Nanobody substitutions against a bacterial RNA-binding protein

The target is a bacterial RNA-binding protein, or possibly one domain of it, and the binder is a nanobody (VHH).

Target sequence: MVELEKVLLNLVTPMVEEANSLDVRQMPSLNENEIILYVYAKSEDVARLIGRQGSMASALRQMMSIASRIEDKKITIKFETLTL

Starting nanobody: EVQLLESGGGLVQPGGSLRLSCAASGRTSSIFLMGWFRQAPGKGREFVATIRVLTGATYYGDSVKGRFTISRDNSKNTAYLQMNSLRAEDTAVYYCAADTVPREEVGGPELYNYWGQGTQVTVSS

This is the structural model for those sequences.
């Protein structure tokens, strides 16, 4: 079984400046066909992870589907700034 | 919710070592940080060490840097504090703490919303 939180952590780690502050959590979903993942990072790193017009976020979603071998569920990735 | 149970405290001579354990139970998947604070008589709670659960990143208070090491066994939901080169000023009640909010700052006791009952560490000859 693939641990989605660690897969996504591994994908985003090289994209950020402060990798030690990263956290990734799968959140509950009422829809069994949906997977919701949150990435928490410092403010500047959130901007890096989203990229221009959300292009990086879209690429991460596609890479998650390939890396986790999940093709039958909608993967949603959300980015949040760490709480101050 | 989350319950924290410390163990491993005791009496030790200066220069000695102790290893503290903190076992988490309950909704442990909600934990972002696990760590330790200590409180000597008549003083406030002092930050000792904390670890980010997912990344394993560690943070230490200035007074313990180089002498204490925090680690975690994810399979047991247990954090460990290895205390080496103990001194009389390390004498305190050591509290395990957990934070369930993904925070940028890690060293304030007010940031942690779950606490253990504490374990006494006494360093005396």
């Amino acid at each position: 079984m693939v641990e989605l939180e660690k897969v996504l952590l591994n994908l985003v780690t090289p994209m950020v400046e402060e990798a030690n502050s990263l956290d990734v959590r799968q959140m509950p979903s009422l829809n069994e066909n949906e997977i919701i993942l949150y990435v928490y990072a410092k403010s500047e790193d959130v901007a890096r992870l989203i990229g221009r017009q959300g292009s990086m976020a879209s690429a991460l979603r596609q890479m998650m589907s390939i890396a986790s071998r999940i093709e039958d569920k909608k993967i949603t990735i959300k980015f949040e700034t760490l709480t101050l | 919710e989350v319950q924290l149970l410390e163990s491993g405290g005791g009496l030790v001579q200066p220069g000695g070592s102790l290893r503290l354990s903190c076992a988490a139970s309950g909704r442990t998947s909600s934990i972002f940080l696990m760590g330790w604070f200590r409180q000597a008589p008549g003083k406030g709670r002092e930050f000792v060490a904390t670890i980010r659960v997912l990344t394993g990143a560690t943070y230490y208070g200035d007074s313990v840097k180089g002498r204490f090491t925090i680690s975690r066994d994810n399979s047991k939901n247990t954090a460990y504090l290895q205390m080496n080169s103990l001194r009389a000023e390390d004498t305190a009640v050591y509290y395990c703490a957990a934070d369930t909010v993904p925070r940028e700052e890690v060293g304030g006791p007010e940031l942690y919303n779950y606490w253990g009952q504490g374990t006494q560490v006494t360093v005396s000859s």

The target's site spans helix residues E5, K6, L9, N20 and S21, strand residues D23, V24, R25 and Y40, and loop residues L22, K42, L82, T83 and L84. Numbering runs sequentially along each chain, without an antibody scheme. All structures and changes in binding described here are computed predictions, not measurements. Each mutant is built on and compared with the reference, the best design up to that point, which is initially the starting nanobody.

R52N replaces a long, cationic side chain in CDR2 with a short amide. The starting nanobody cannot be placed reliably on the target, so R52 has no assignable partners. The predicted effect is negative. The mutant's placement is just as uncertain, leaving no contacts to explain the difference.

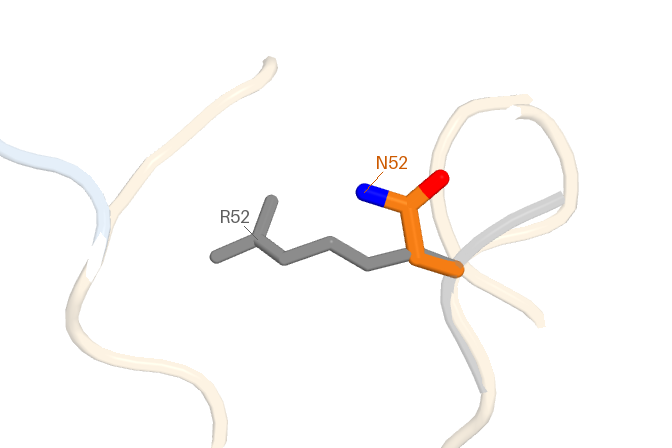
R52N, with the old binder laid onto the new pose and no target residue near enough to draw; close-ups show the old side chain in gray, the new one in orange and target residues in blue. Throughout, dashed lines are the polar contacts of just the one model drawn; only those that persist from model to model count as bonds in the text.

R103H changes a CDR3 arginine, whose partners are likewise unknown, to histidine. It is predicted to be neutral. H103 rests against the target's T83, but this brings no evident advantage, and the reference stays as it is.

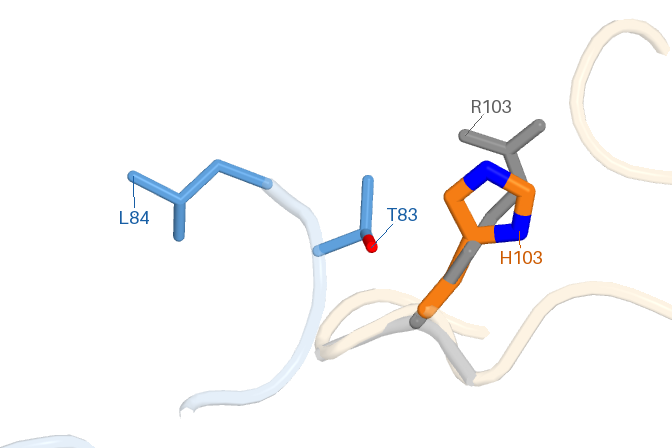
R103H, shown with target residues T83 and L84.

T55S removes a methyl group from a CDR2 threonine, again with no dependable contacts to go by. The predicted effect is strongly positive, and this mutant becomes the reference. It has a defined position on the target, though S55 itself only grazes the target's K6, L9 and L22. Such light contact does not explain the gain; perhaps the unbranched side chain lets the loop settle against the surface.

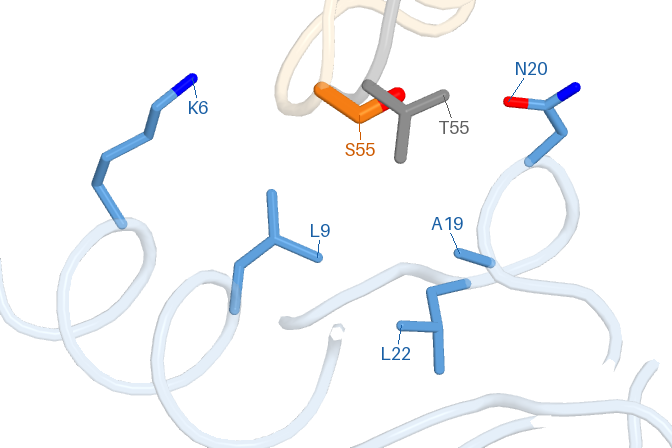
T55S, shown with target residues K6, L9, A19, N20 and L22.

N113G strips the side chain from a CDR3 asparagine that makes no lasting contact with the target. The substitution is predicted to be harmless but brings no gain, and it is not kept. G113 also stays clear of the interface, which probably accounts for the indifference.

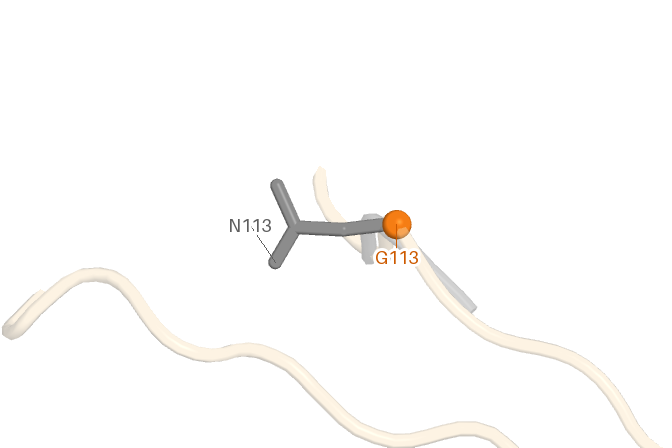
N113G, with no target residue near enough to draw.

D99S removes a negative charge near the start of CDR3, at a residue that does not consistently touch the target. This is predicted to be beneficial, and T55S+D99S becomes the reference. S99 has no regular target partner either, but the binder's R103 gains a hydrogen bond to the backbone of the target's L84. The effect is presumably indirect: losing the aspartate may reshape the loop or free the arginine to reach outward.

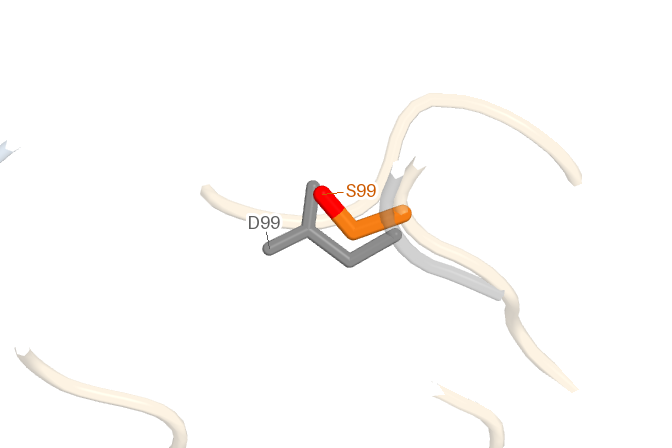
D99S, with no target residue near enough to draw.

R52S shortens the CDR2 arginine, which in this reference hydrogen-bonds to the backbone of the target's N20 and lies against its S21. The predicted effect is strongly negative. The model no longer finds a reliable arrangement for the complex. Serine can form hydrogen bonds, but it probably lacks the reach to replace arginine's.

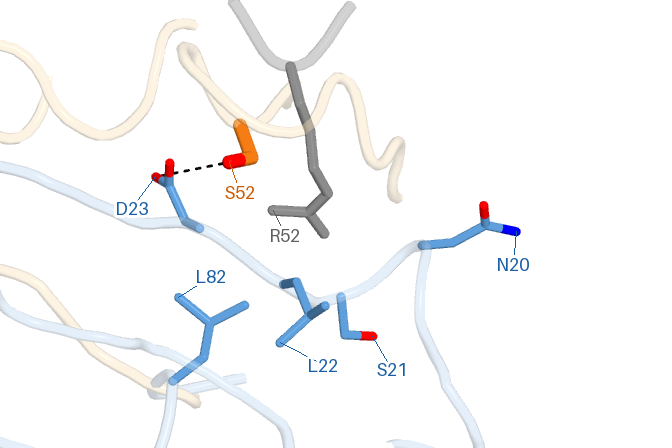
R52S, shown with target residues N20, S21, L22, D23 and L82.

I31A trims a CDR1 isoleucine whose backbone hydrogen-bonds to the target's R25. The change is predicted to be neutral, and the reference keeps I31. A31 makes the same bond, which suggests that this position contributes through its main chain and has little need of the larger side chain.

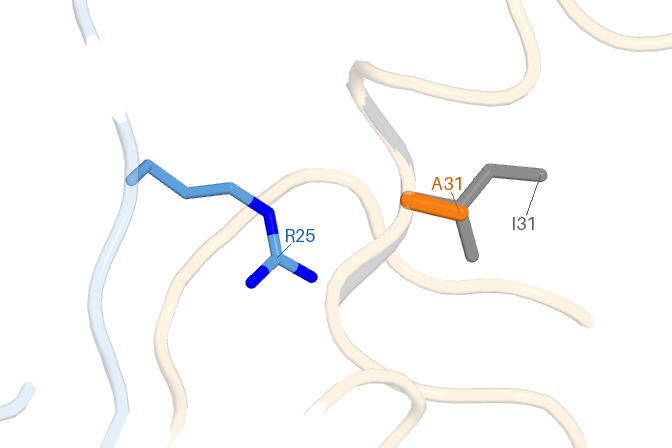
I31A, shown with target residue R25.

L54Y puts a hydroxyl-bearing aromatic ring in CDR2, where leucine nestles against the target's E5, L9 and V24 and hydrogen-bonds through its backbone to K6. It is predicted to be very harmful. Y54 lies along the target's D23, V24 and R25 instead, with a hydrogen bond to R25. The binder's R52 now touches target D23, while its S55 meets target L9 and bonds to the backbone of L22. Meanwhile the binder's I31 loses its bond to target R25, F32 leaves target D23, and R52 loses its bond to target N20. The ring probably does not fit the leucine's niche between helix and strand, and so disturbs both CDR1 and CDR2.

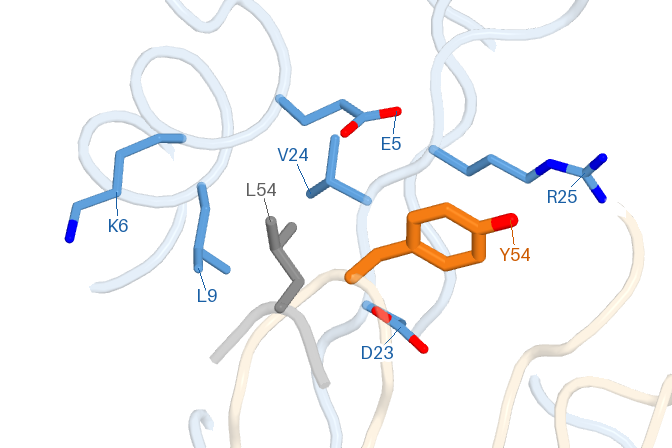
L54Y, shown with target residues E5, K6, L9, D23, V24 and R25.

R52T places a small, branched alcohol where arginine engages the target's N20 backbone and S21. The model predicts it to be strongly deleterious, and the binder's position becomes uncertain. Asparagine, serine and threonine are all polar yet all fall short of arginine, so length, positive charge or both seem to matter.

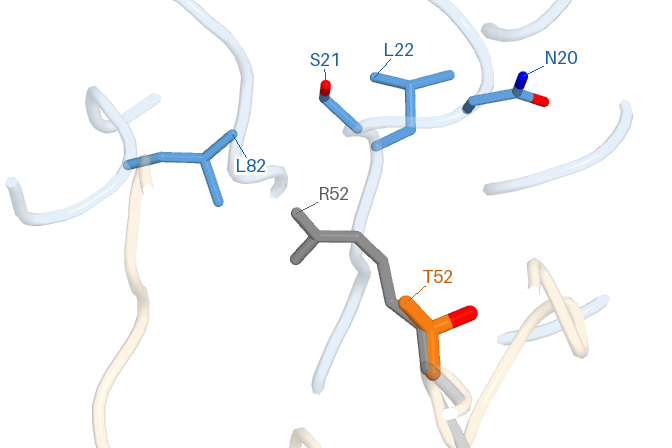
R52T laid onto the reference pose, with target residues N20, S21, L22 and L82.

F32D swaps a CDR1 phenylalanine for a small acid. The original ring lies across the target's strand residues D23, R25 and Y40. A large negative effect is predicted, and no dependable binding geometry remains. Although aspartate might in principle pair with target R25, it gives up the ring's broad surface and would bring a like charge near target D23.

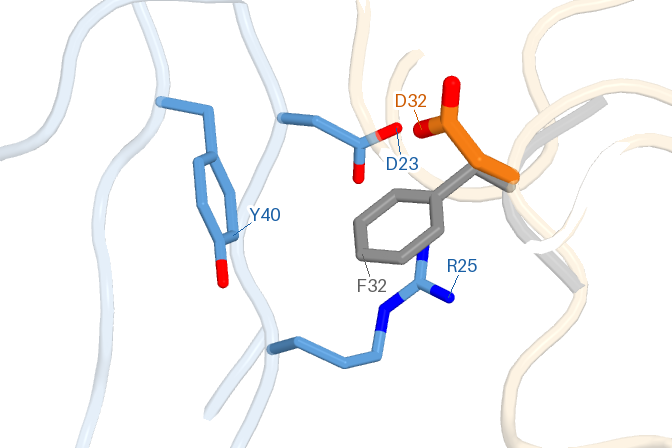
F32D laid onto the reference pose, with target residues D23, R25 and Y40.

P102Y replaces a CDR3 proline that sits against the target's Y40 and shares a main-chain hydrogen bond with its T83. The substitution is predicted to be harmful. Y102 still touches target Y40, adds contact with D23 and bonds to the backbone of S21, and the binder's E104 gains a salt bridge to target K42. However, binder positions 102 and 104 lose their main-chain bonds to target T83, E104 leaves target L82, and R103 loses its bond to target L84. The new polar contacts apparently cannot make up for detaching CDR3 from the end of the target chain.

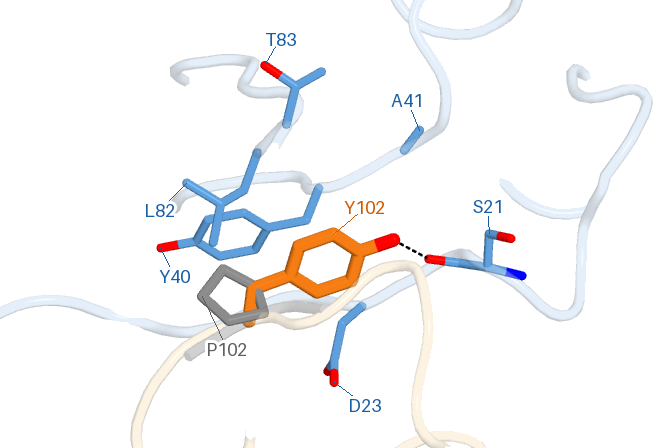
P102Y, shown with target residues S21, D23, Y40, A41, L82 and T83.

R103P introduces proline where the CDR3 arginine hydrogen-bonds to the backbone of the target's L84. The predicted effect is negative and large. P103 only brushes the target's L82 and T83. Proline cannot donate a hydrogen bond, and a second proline directly after the binder's P102 may also force an unsuitable shape on the loop.

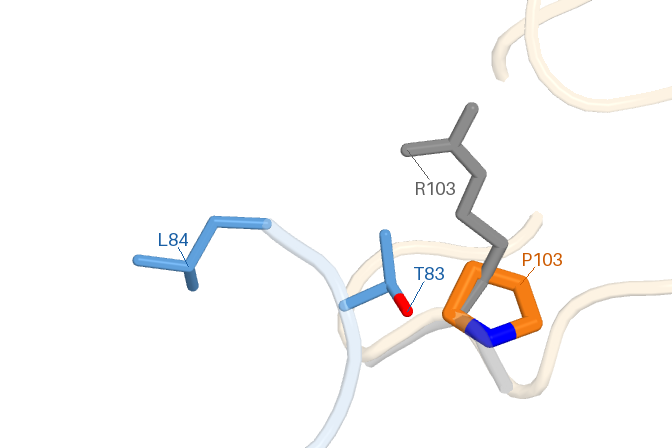
R103P, shown with target residues T83 and L84.

R103D reverses the charge of that same arginine, the partner of the target's L84 backbone. This is predicted to be highly deleterious, and the complex cannot be modelled with confidence. L84 ends the chain as modelled, so its backbone oxygens would plausibly welcome a donor and repel an acid. Histidine can act as a donor, but its neutral result came before this bond appeared and does not show that it could stand in here.

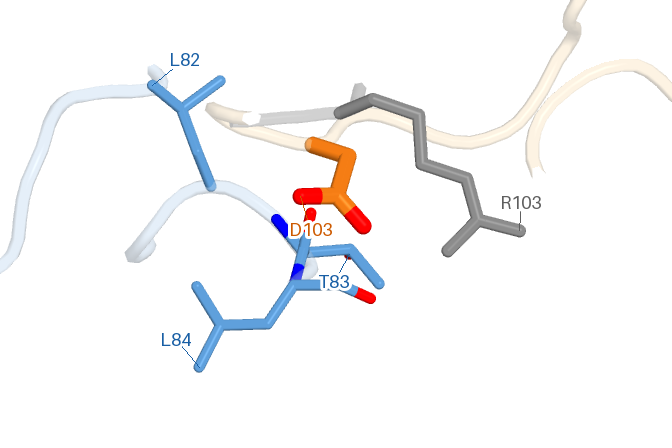
R103D laid onto the reference pose, with target residues L82, T83 and L84.

E104G removes a CDR3 side chain that lies against the target's K42, L82 and L84, at a position whose main chain bonds to that of target T83. The model predicts a negative effect. G104 retains the main-chain bond but none of the other contacts. The glutamate's side chain therefore seems to contribute in its own right, although glycine's flexibility could add to the cost.

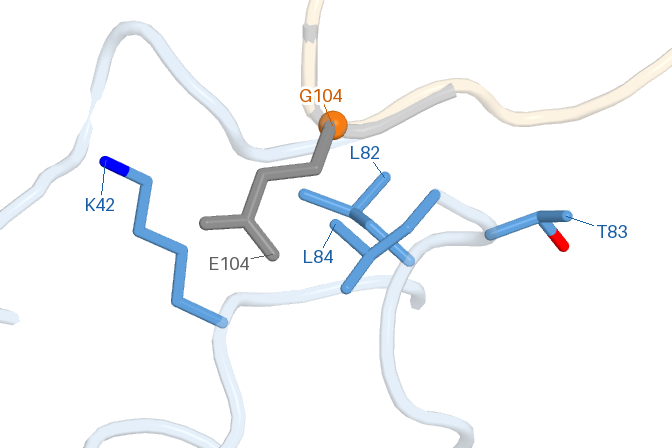
E104G, shown with target residues K42, L82, T83 and L84.

P102G exchanges the most constrained residue for the most flexible, where proline meets the target's Y40 and the backbone of its T83. It is predicted to be very harmful. The binder no longer has a well-defined placement, probably because glycine neither covers the target's tyrosine nor holds CDR3 in shape.

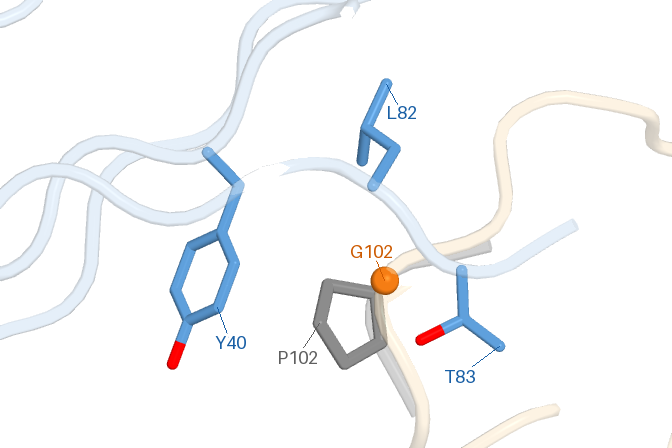
P102G, shown with target residues Y40, L82 and T83.

P102H puts a polar aromatic ring at the same contact with the target's Y40 and T83. Here the predicted effect is strongly negative, again without a trustworthy model of the complex. Since smaller and larger replacements both do worse, proline's compact ring and fixed backbone geometry are the likely assets. Tyrosine may suffer less because it finds alternative contacts.

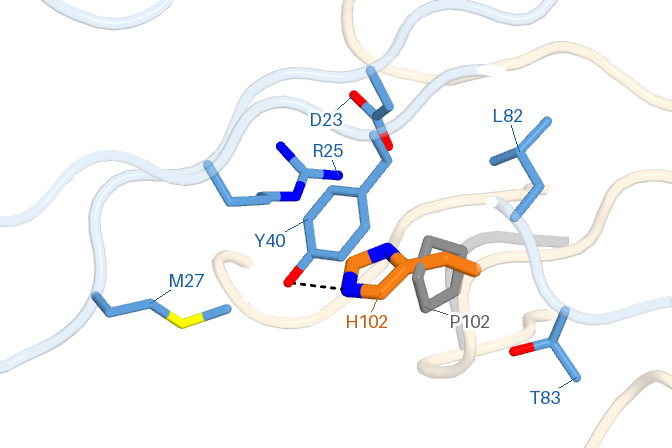
P102H, shown with target residues D23, R25, M27, Y40, L82 and T83.

L54F substitutes a purely hydrophobic ring for the CDR2 leucine that touches the target's E5, L9 and V24 and bonds to its K6. The mutant is predicted to be strongly deleterious. Of those partners, F54 keeps only V24. As with tyrosine, the binder's S55 meets target L9 and bonds to the L22 backbone, while its F32 loses target D23. This shared pattern points to the ring's bulk and shape, more than tyrosine's hydroxyl, as the problem.

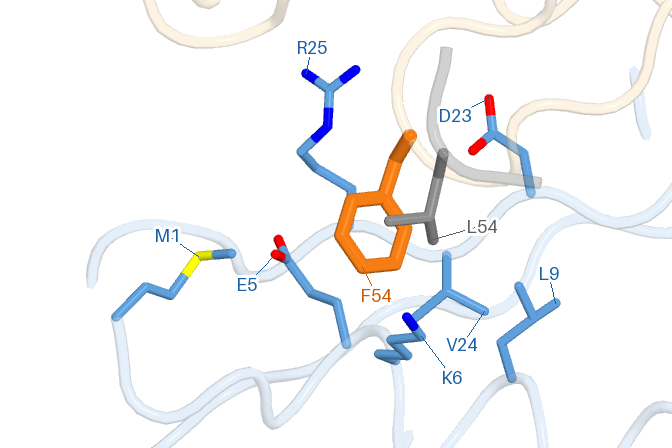
L54F, shown with target residues M1, E5, K6, L9, D23, V24 and R25.

F32H makes the CDR1 ring that covers the target's D23, R25 and Y40 smaller and more polar. The predicted effect is large and negative. H32 still lies against target R25 and Y40, and it hydrogen-bonds to D23 and R25, so the contacts alone do not explain the loss. Taken with F32D, the result suggests that a broad nonpolar face serves better than polar bonds, which must compete with water on this charged surface.

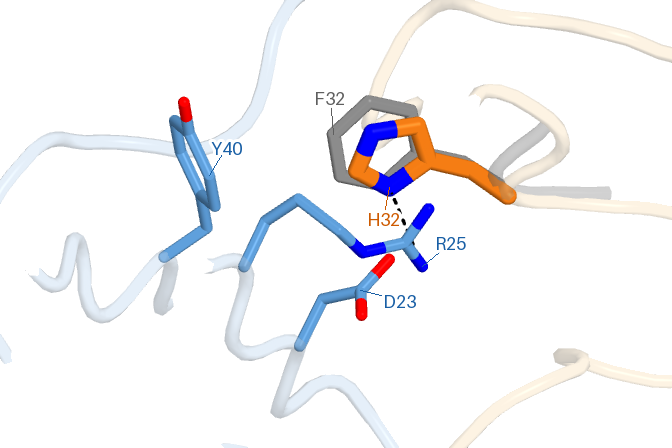
F32H, shown with target residues D23, R25 and Y40.

The best design overall is T55S+D99S. It is predicted to be a large improvement on the start, and its interface is modelled with confidence.

Final nanobody: EVQLLESGGGLVQPGGSLRLSCAASGRTSSIFLMGWFRQAPGKGREFVATIRVLSGATYYGDSVKGRFTISRDNSKNTAYLQMNSLRAEDTAVYYCAASTVPREEVGGPELYNYWGQGTQVTVSS

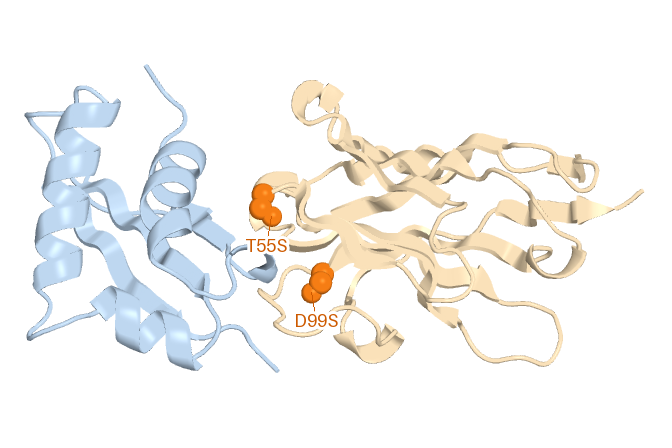
The whole final complex, with the target in pale blue, the binder in pale orange and the side chains that differ from the start as orange spheres.

In CDR1, the predictions favor the nonpolar ring of F32 over the target's D23, R25 and Y40, while position 31 bonds to target R25 through its backbone and accepts alanine. In CDR2, they favor the branched aliphatic L54 against the target's E5, L9 and V24, the small S55 beside it, and the long, cationic R52 reaching the target's N20 backbone. The binder's A57 and Y59 also contact target N20, but are untested.

In CDR3, the predictions favor the rigid P102 against the target's Y40, the hydrogen-bond donor R103 at the target's L84, and the side chain of E104 across the target's K42, L82 and L84. Binder positions 102 and 104 should keep their main-chain pairing with target T83, which the untested V101 also touches. Away from direct contact, serine is preferred to aspartate at binder position 99.

The binder substitutions that the predictions disfavor are polar residues at 32, short ones at 52, aromatic rings at 54, glycine or aromatic rings at 102, proline or an acid at 103, and glycine at 104. They also argue against accepting new hydrogen bonds or salt bridges at the price of the existing close fit and backbone pairing.